The nanobody in this exercise covered a helical surface of a Clostridium protein containing an RNA polymerase sigma-70 region 4 domain. That surface mixed lysines and acidic residues with aromatic and aliphatic side chains.

Target sequence, possibly one domain of the protein: MNYSEVKNMLYNYKYLKIKLNDINLILNSNIDIGIDKEKLRSIKPIIENKLQIINNAIDVLDPKEKELVDYIFFNKGKNRHFAIKNNIDESTVGRRKRKIINKLTTLITQ

Starting nanobody: QVQLQESGGGLVQAGGSLRLSCTASGRTFFANRMGWFRQAPGKEREFVATVNLNSGSTDYADSVKGRFTISRDNAKNTVYLQMNSLKPEDTAVYYCAASEGFYAGRVEYYGYWGQGTQVTVSS

Structure prediction before any mutation:
Amino acid sequence: MNYSEVKNMLYNYKYLKIKLNDINLILNSNIDIGIDKEKLRSIKPIIENKLQIINNAIDVLDPKEKELVDYIFFNKGKNRHFAIKNNIDESTVGRRKRKIINKLTTLITQ
Amino acid sequence: QVQLQESGGGLVQAGGSLRLSCTASGRTFFANRMGWFRQAPGKEREFVATVNLNSGSTDYADSVKGRFTISRDNAKNTVYLQMNSLKPEDTAVYYCAASEGFYAGRVEYYGYWGQGTQVTVSS
């Protein structure tokens, strides 16, 4: 994954988890709703691998970096509110966001 | 959507042990961390222990480190808190909590909570 893909993955993290759960519900269901289950079986491991890769990389982050990921990327929190909560400038939040994406990109590509 | 049910609380003498359990039901796929917080009368709810459900990595409050052990059984959607060498200061209501994030140490990052189980340690 490159920088842009990691950023996109962080902002869409919860969506990917929901999508994986929906695929699992469909594949474990006996109800035929006109969905191509073989296509879902081919997509499932791709999503699982992406989530495993990003989960492992995020777990290496320090606690303050993890807090920013949770607040900003996962919960779509505003930079201004995170800055106030942590007694830092809003511009510092922007810089920390970019540093985290760069660090995760490096961890994933290494 | 996630329901958490604690069990295993009770009365125990100082120096004794208890094992707490927390079983998650519902859409547990959202949780990346589960853990334990506690609240003594007149005090704020405080962090005790947490485990990353993906990696198995753990974090502990300094006050319980070396005495308490958190573990997981992902097949049963259950986490355990083994509490050894209990002290009267450990007396509290213990709450199971789950988080969709990765940050361990703050109450506000845990979106799912059980009803609590009382632990009482007598001297």

Every structure and binding effect here came from computation, not measurement. Numbering runs sequentially along each chain, without an antibody scheme, and all edits were in the nanobody.

## Step 1: G101P

Of the two, the running best and the G101P variant, the running best was by far the better predicted binder. Gly101 in CDR3 had grazed the target's Asp70 and Phe74, whereas the variant could not be placed reliably. Proline's rigid ring may have prevented the loop from taking its bound shape.

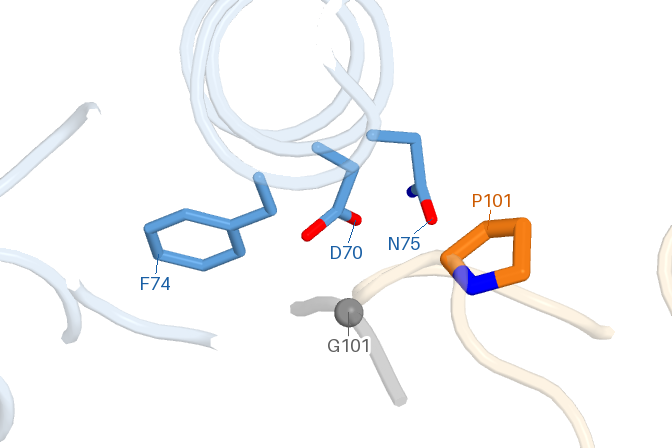
G101P near the target's Asp70, Phe74 and Asn75, with the old side chain gray, the new one orange and target residues blue. Throughout, dashed lines are the polar contacts of just the one model drawn; a bond that most other predictions lack is treated as absent in the text.

## Step 2: A31W+R106W

A31W+R106W, when placed in the running best, shifted predicted binding unfavorably. In CDR1, Trp31 only brushed the target's Lys17, as alanine had. In CDR3, Trp106 gave up arginine's salt bridge to the target's Glu67 and found no lasting partner. The binder's Phe29 also shifted, losing its backbone hydrogen bond to Lys17. Either tryptophan could have been responsible.

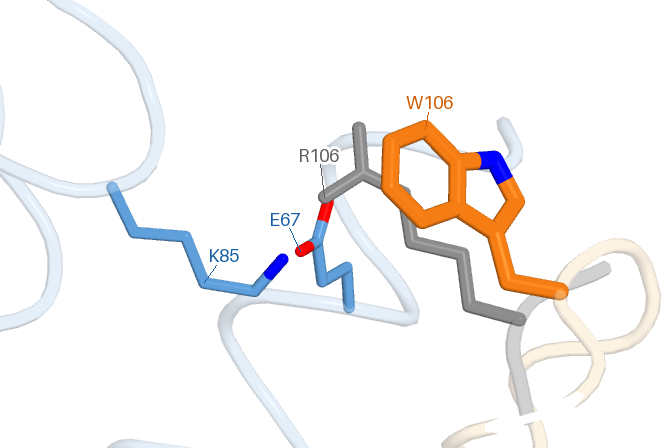
R106W beside the target's Glu67 and Lys85.

## Step 3: R27T+Y109K

The R27T+Y109K variant was predicted to bind far worse. Arg27 in CDR1 had hardly reached the target's Asn21, but Tyr109 in CDR3 had lain against its Glu67, Asp70 and Tyr71 and hydrogen-bonded to Glu67. No dependable complex emerged. Losing that ring seemed the likelier cause, although the edits were not separated.

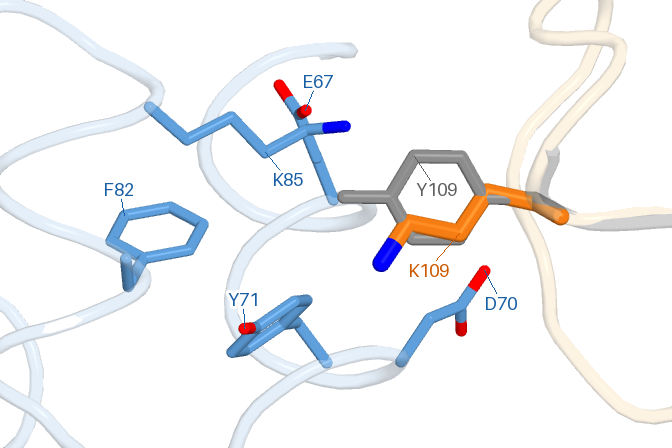
Y109K, laid onto the earlier pose, with the target's Glu67, Asp70 and Tyr71.

## Step 4: S57R+R106N

With S57R+R106N, the binder was expected to bind more avidly. In CDR2, Ser57 had only skimmed the target's Asp59; the longer Arg57 rested against it and formed a salt bridge, despite approaching the target's Lys66. Asn106 surrendered the bridge to Glu67 but removed a positive charge near the target's Lys85. Either change might have helped, and both entered the running best.

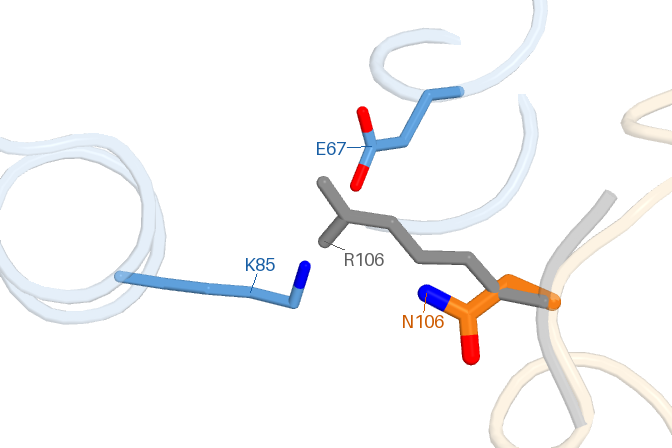
R106N beside the target's Glu67 and Lys85.

## Step 5: R27E+Y109F

R27E+Y109F appeared detrimental to predicted binding. Phe109 kept the ring contacts with the target's Glu67, Asp70 and Tyr71 but lacked the hydroxyl to hydrogen-bond with Glu67. Glu27 stayed peripheral, and the binder's Phe29 slipped off the target's Ile18. The cost could have arisen in either loop.

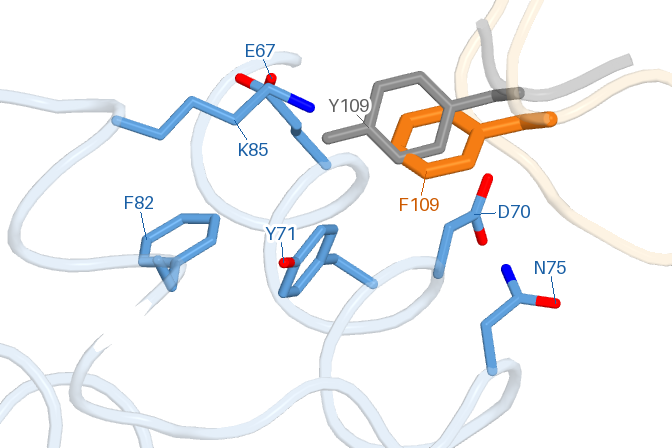
Y109F among the target's Glu67, Asp70 and Tyr71.

## Step 6: F29H+R57D

Between the running best and the F29H+R57D variant, the prediction favored the running best. In CDR1, the more polar His29 retained the backbone hydrogen bond to the target's Lys17 but lost phenylalanine's close fit against Lys17, Ile18 and Asn21. Asp57 left the target's Asp59, plausibly through charge repulsion, and the binder's Ser55 lost its hydrogen bond there too. A new salt bridge from the binder's Arg27 to the target's Asp22 did not compensate.

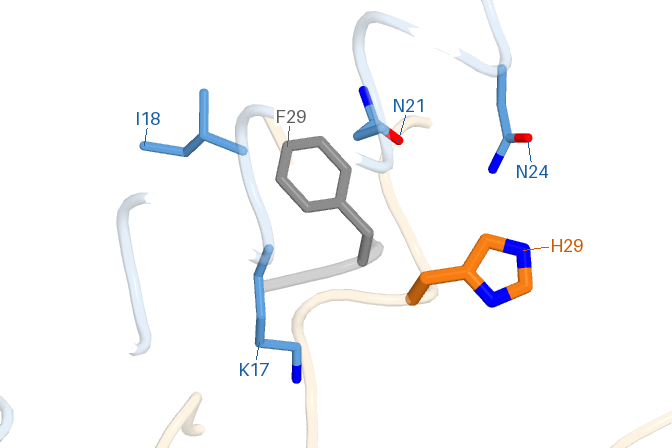
F29H near the target's Lys17, Ile18 and Asn21.

## Step 7: N32L

Placing N32L in the running best shifted predicted binding sharply for the worse. Asn32 in CDR1 had hydrogen-bonded to the target's Tyr13 and Lys17. Leucine, similar in size but nonpolar, merely brushed them, and the binder's Phe102 also lost contact with Tyr13. This isolated edit suggested that the site needed the amide's hydrogen bonding.

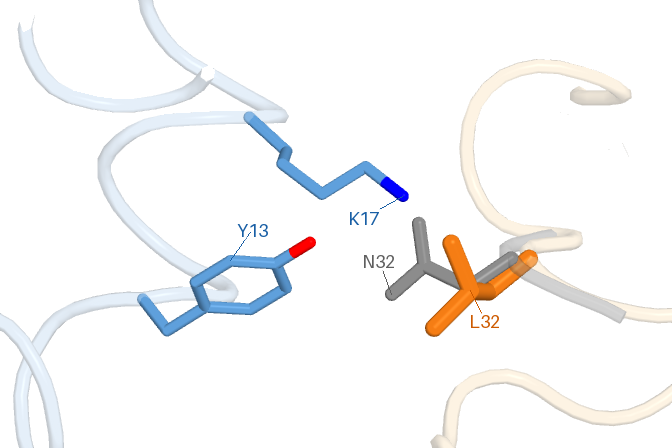
N32L facing the target's Tyr13 and Lys17.

## Step 8: F29R+N54D

The F29R+N54D variant bound much more weakly in the model. Arg29 kept contact with the target's Asn21 but lost Ile18 and Lys17, backbone hydrogen bond included. A positive side chain probably suited this lysine and isoleucine patch poorly. Asp54 in CDR2, like the asparagine it replaced, only grazed the target's Asn55, so its share was unclear.

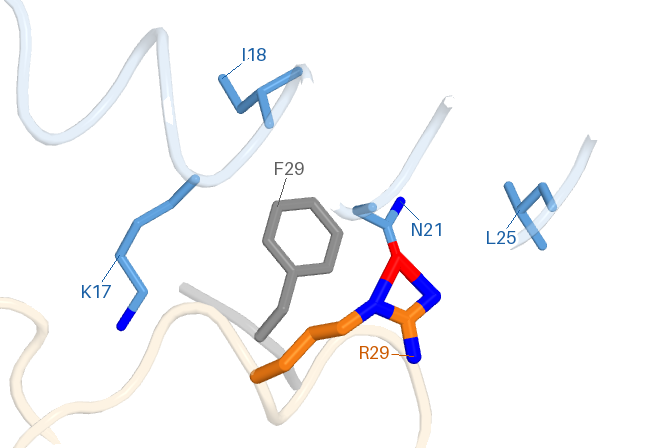
F29R near the target's Lys17, Ile18 and Asn21.

## Step 9: F30Y

With F30Y, the binder was expected to hold the target less tightly. Tyr30 in CDR1 still met the target's Ile18 and now leaned on Lys17, but the binder's neighboring Phe29 lost both contacts and its backbone hydrogen bond. One added hydroxyl had apparently unsettled the residue next door.

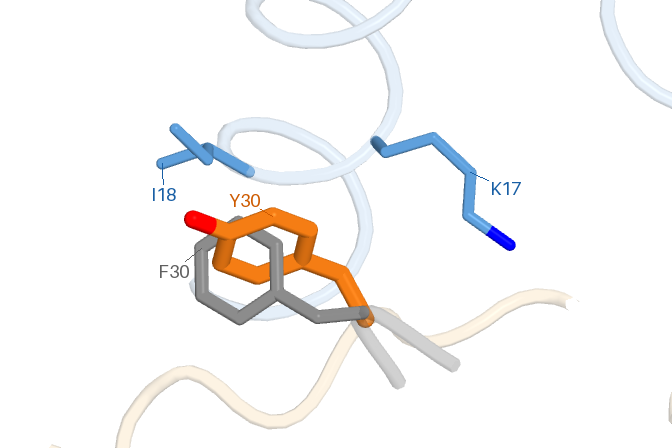
F30Y against the target's Lys17 and Ile18.

## Step 10: S55A

S55A appeared harmful to modelled binding. Ser55 in CDR2 had hydrogen-bonded to the target's Asp59, which alanine scarcely reached. A hydroxyl is a good donor to a carboxylate, and its removal offered a direct explanation.

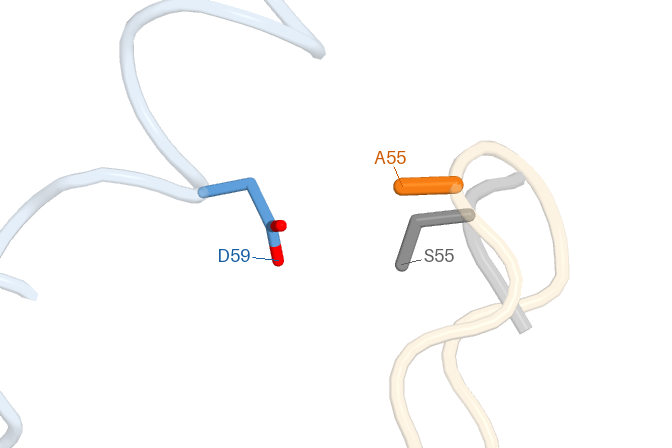
S55A beside the target's Asp59.

## Step 11: E108L+Y109P

Of the running best and the E108L+Y109P variant, the former was predicted to bind far better. These CDR3 edits removed the acid that paired with the target's Lys85 and the ring that covered its Glu67, Asp70 and Tyr71. The variant had no trustworthy placement, so those losses could not be separated from any backbone strain due to proline.

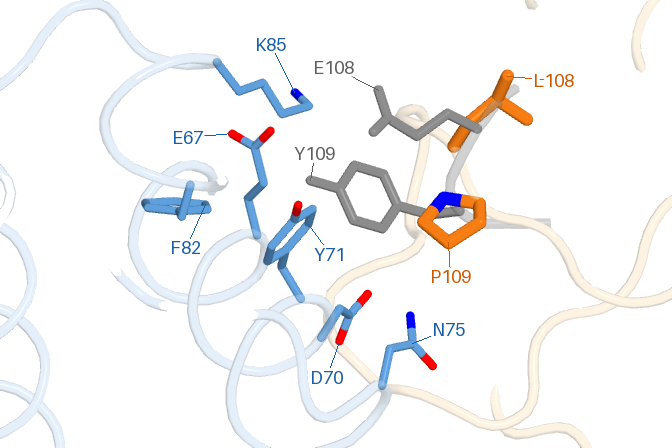
E108L+Y109P, laid onto the earlier pose, with the target's Glu67, Asp70, Tyr71 and Lys85.

## Step 12: F29I+N54E

F29I+N54E, introduced into the running best, moved predicted binding steeply downward. Ile29 kept only the target's Asn21, and Glu54's closer contact with the target's Asn55 did not make up the difference. Histidine, arginine and isoleucine had now all failed to reproduce Phe29's contacts, suggesting a preference for a flat, nonpolar ring, though each had come with another edit.

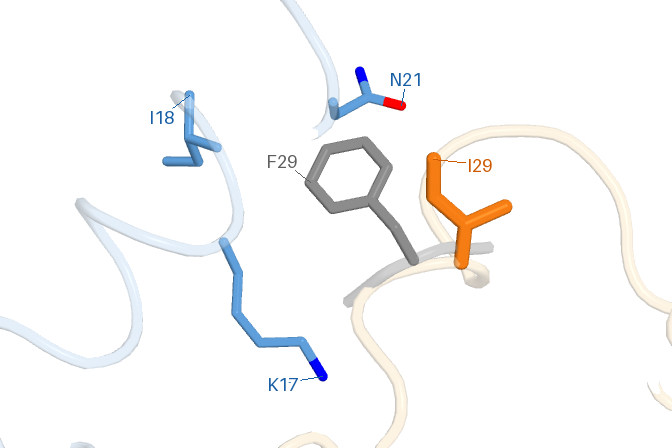
F29I near the target's Lys17, Ile18 and Asn21.

## Step 13: Y103A

The Y103A variant was predicted to bind better. In CDR3, Ala103 gave up tyrosine's contacts with the target's Pro63 and Lys66 while keeping Glu67 and the backbone hydrogen bond to Asp70. The binder's Asn106 took over from Tyr109 in hydrogen-bonding to Glu67. Less bulk may have let the loop settle more comfortably, and the edit was carried forward.

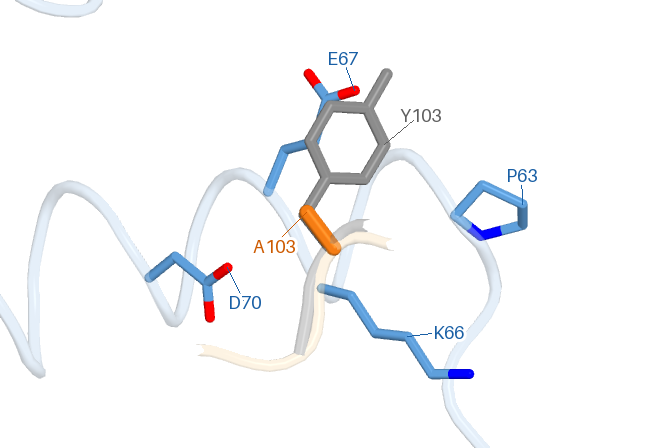
Y103A with the target's Pro63, Lys66, Glu67 and Asp70.

## Step 14: V107A

With V107A, the model suggested tighter binding. Neither valine nor alanine at this CDR3 position made lasting contact with the target, so the contacts did not explain the gain. Ala107 joined the running best.

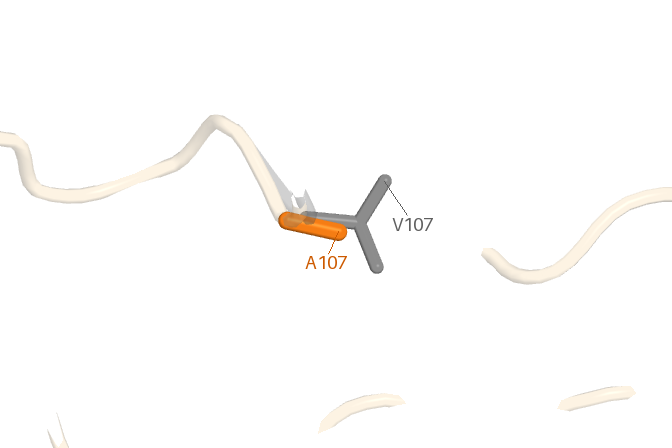
V107A, with no target residue close enough to be drawn.

## Step 15: F30L+A103T

F30L+A103T appeared beneficial to predicted binding. Leu30 touched the target's Ile18 more lightly than phenylalanine had. Thr103 preserved alanine's contacts and added a side-chain hydrogen bond to the target's Asp70. That bond was a plausible source of the gain, though neither edit was tested alone. Both were kept.

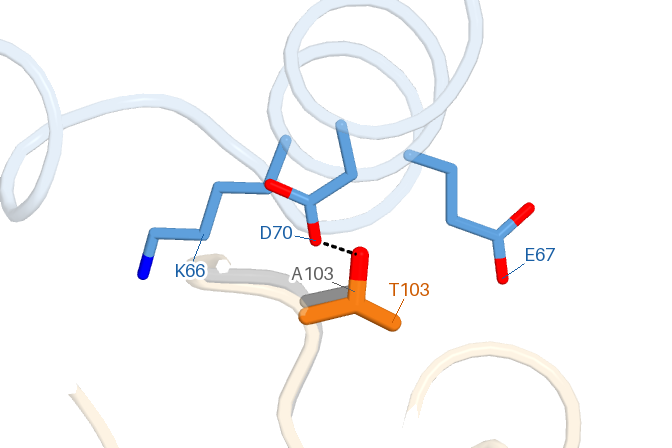
A103T beside the target's Lys66, Glu67 and Asp70.

## Step 16: E100Y+Y109G

Set against the E100Y+Y109G variant, the running best was much the stronger predicted binder. In CDR3, Tyr100 lay against the target's Lys14 but could not replace glutamate's salt bridge to it. Gly109, lacking a side chain, abandoned the target's Glu67, Asp70 and Tyr71. Both losses probably contributed.

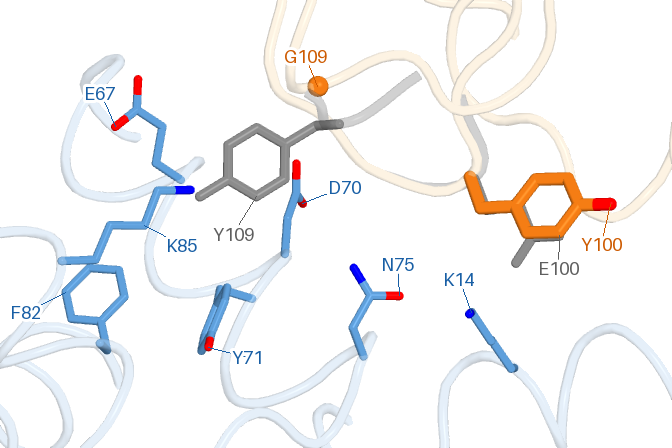
E100Y+Y109G with the target's Lys14, Glu67, Asp70 and Tyr71.

## Step 17: T103I

T103I, made in the running best, shifted computed binding very unfavorably. Isoleucine touched the target's Lys66 and Glu67 but lost both the side-chain and backbone hydrogen bonds to Asp70. The binder's Ser55 also let go of Asp59, and its Tyr109 of Tyr71. Tyrosine, alanine and threonine had all kept the backbone bond, so the damage probably went beyond a missing hydroxyl to how the loop was seated.

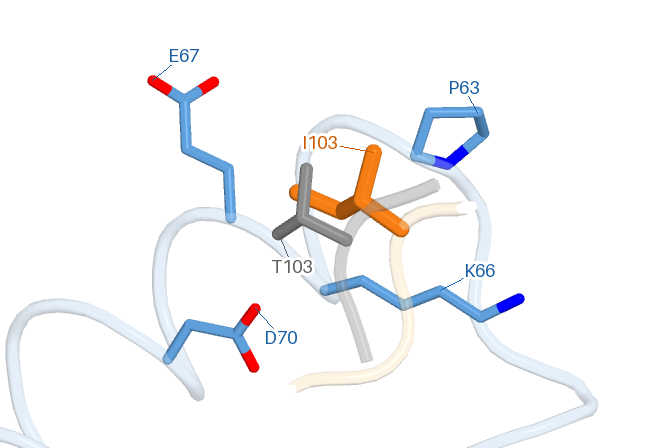
T103I with the target's Pro63, Lys66, Glu67 and Asp70.

## Step 18: F102D

The F102D variant was expected to bind far more weakly. Phe102 in CDR3 had nestled among the target's Tyr13, Asn55, Ile58, Lys66 and Phe74, with its backbone hydrogen-bonded to Asp70. Aspartate made no lasting contact, and the nanobody adopted a different pose. A small charged group was evidently ill suited to this partly hydrophobic pocket.

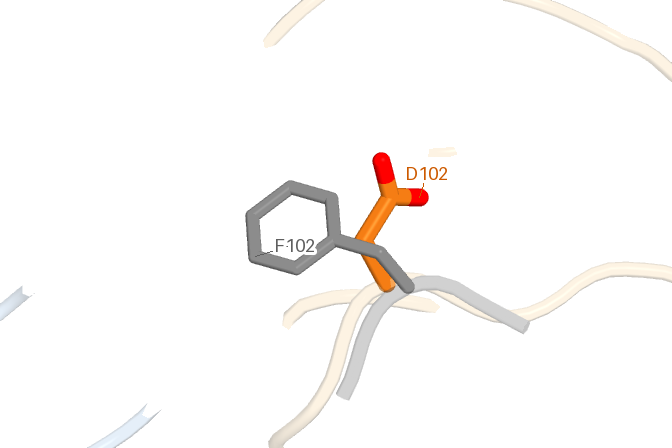
F102D, with the old binder laid onto the new pose and no target residue close enough to be drawn.

## What the predictions favored

The best design came from step 15 and carried F30L+S57R+Y103T+R106N+V107A relative to the start. It was predicted to bind far better than the starting nanobody, with a confidently modelled interface.

Final nanobody: QVQLQESGGGLVQAGGSLRLSCTASGRTFLANRMGWFRQAPGKEREFVATVNLNSGRTDYADSVKGRFTISRDNAKNTVYLQMNSLKPEDTAVYYCAASEGFTAGNAEYYGYWGQGTQVTVSS

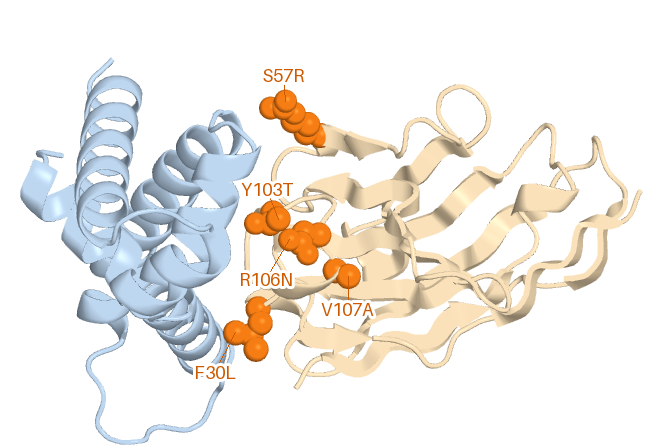
The final complex, with the target pale blue, the binder pale orange and side chains differing from the start as orange spheres.

The predictions favored aromatic rings at three binder positions: Phe102 in the pocket around the target's Tyr13, Ile58 and Phe74; Phe29 over Lys17, Ile18 and Asn21; and Tyr109 across Glu67, Asp70 and Tyr71. Only Phe102 was tested alone.

Around these, the modelled interface relied on matched polar groups. The binder's Asn32 engaged the target's Tyr13 and Lys17, while its Asn52, Ser55 and Arg57 converged on Asp59, with Arg57 ultimately hydrogen-bonding to that residue's backbone. The binder's Thr103 and Asn106 bonded to Asp70 and Glu67, respectively, and its Glu100 and Glu108 paired with Lys14 and Lys85.

The predictions argued against proline at binder position 101, tyrosine at 30, isoleucine at 103, aspartate at 102, and nonpolar replacements at 32 or 55. More tentatively, they discouraged an acid at 57 facing the target's Asp59. They favored compact side chains at 103 and 107, and a CDR3 backbone that stayed hydrogen-bonded to the target's Asp70.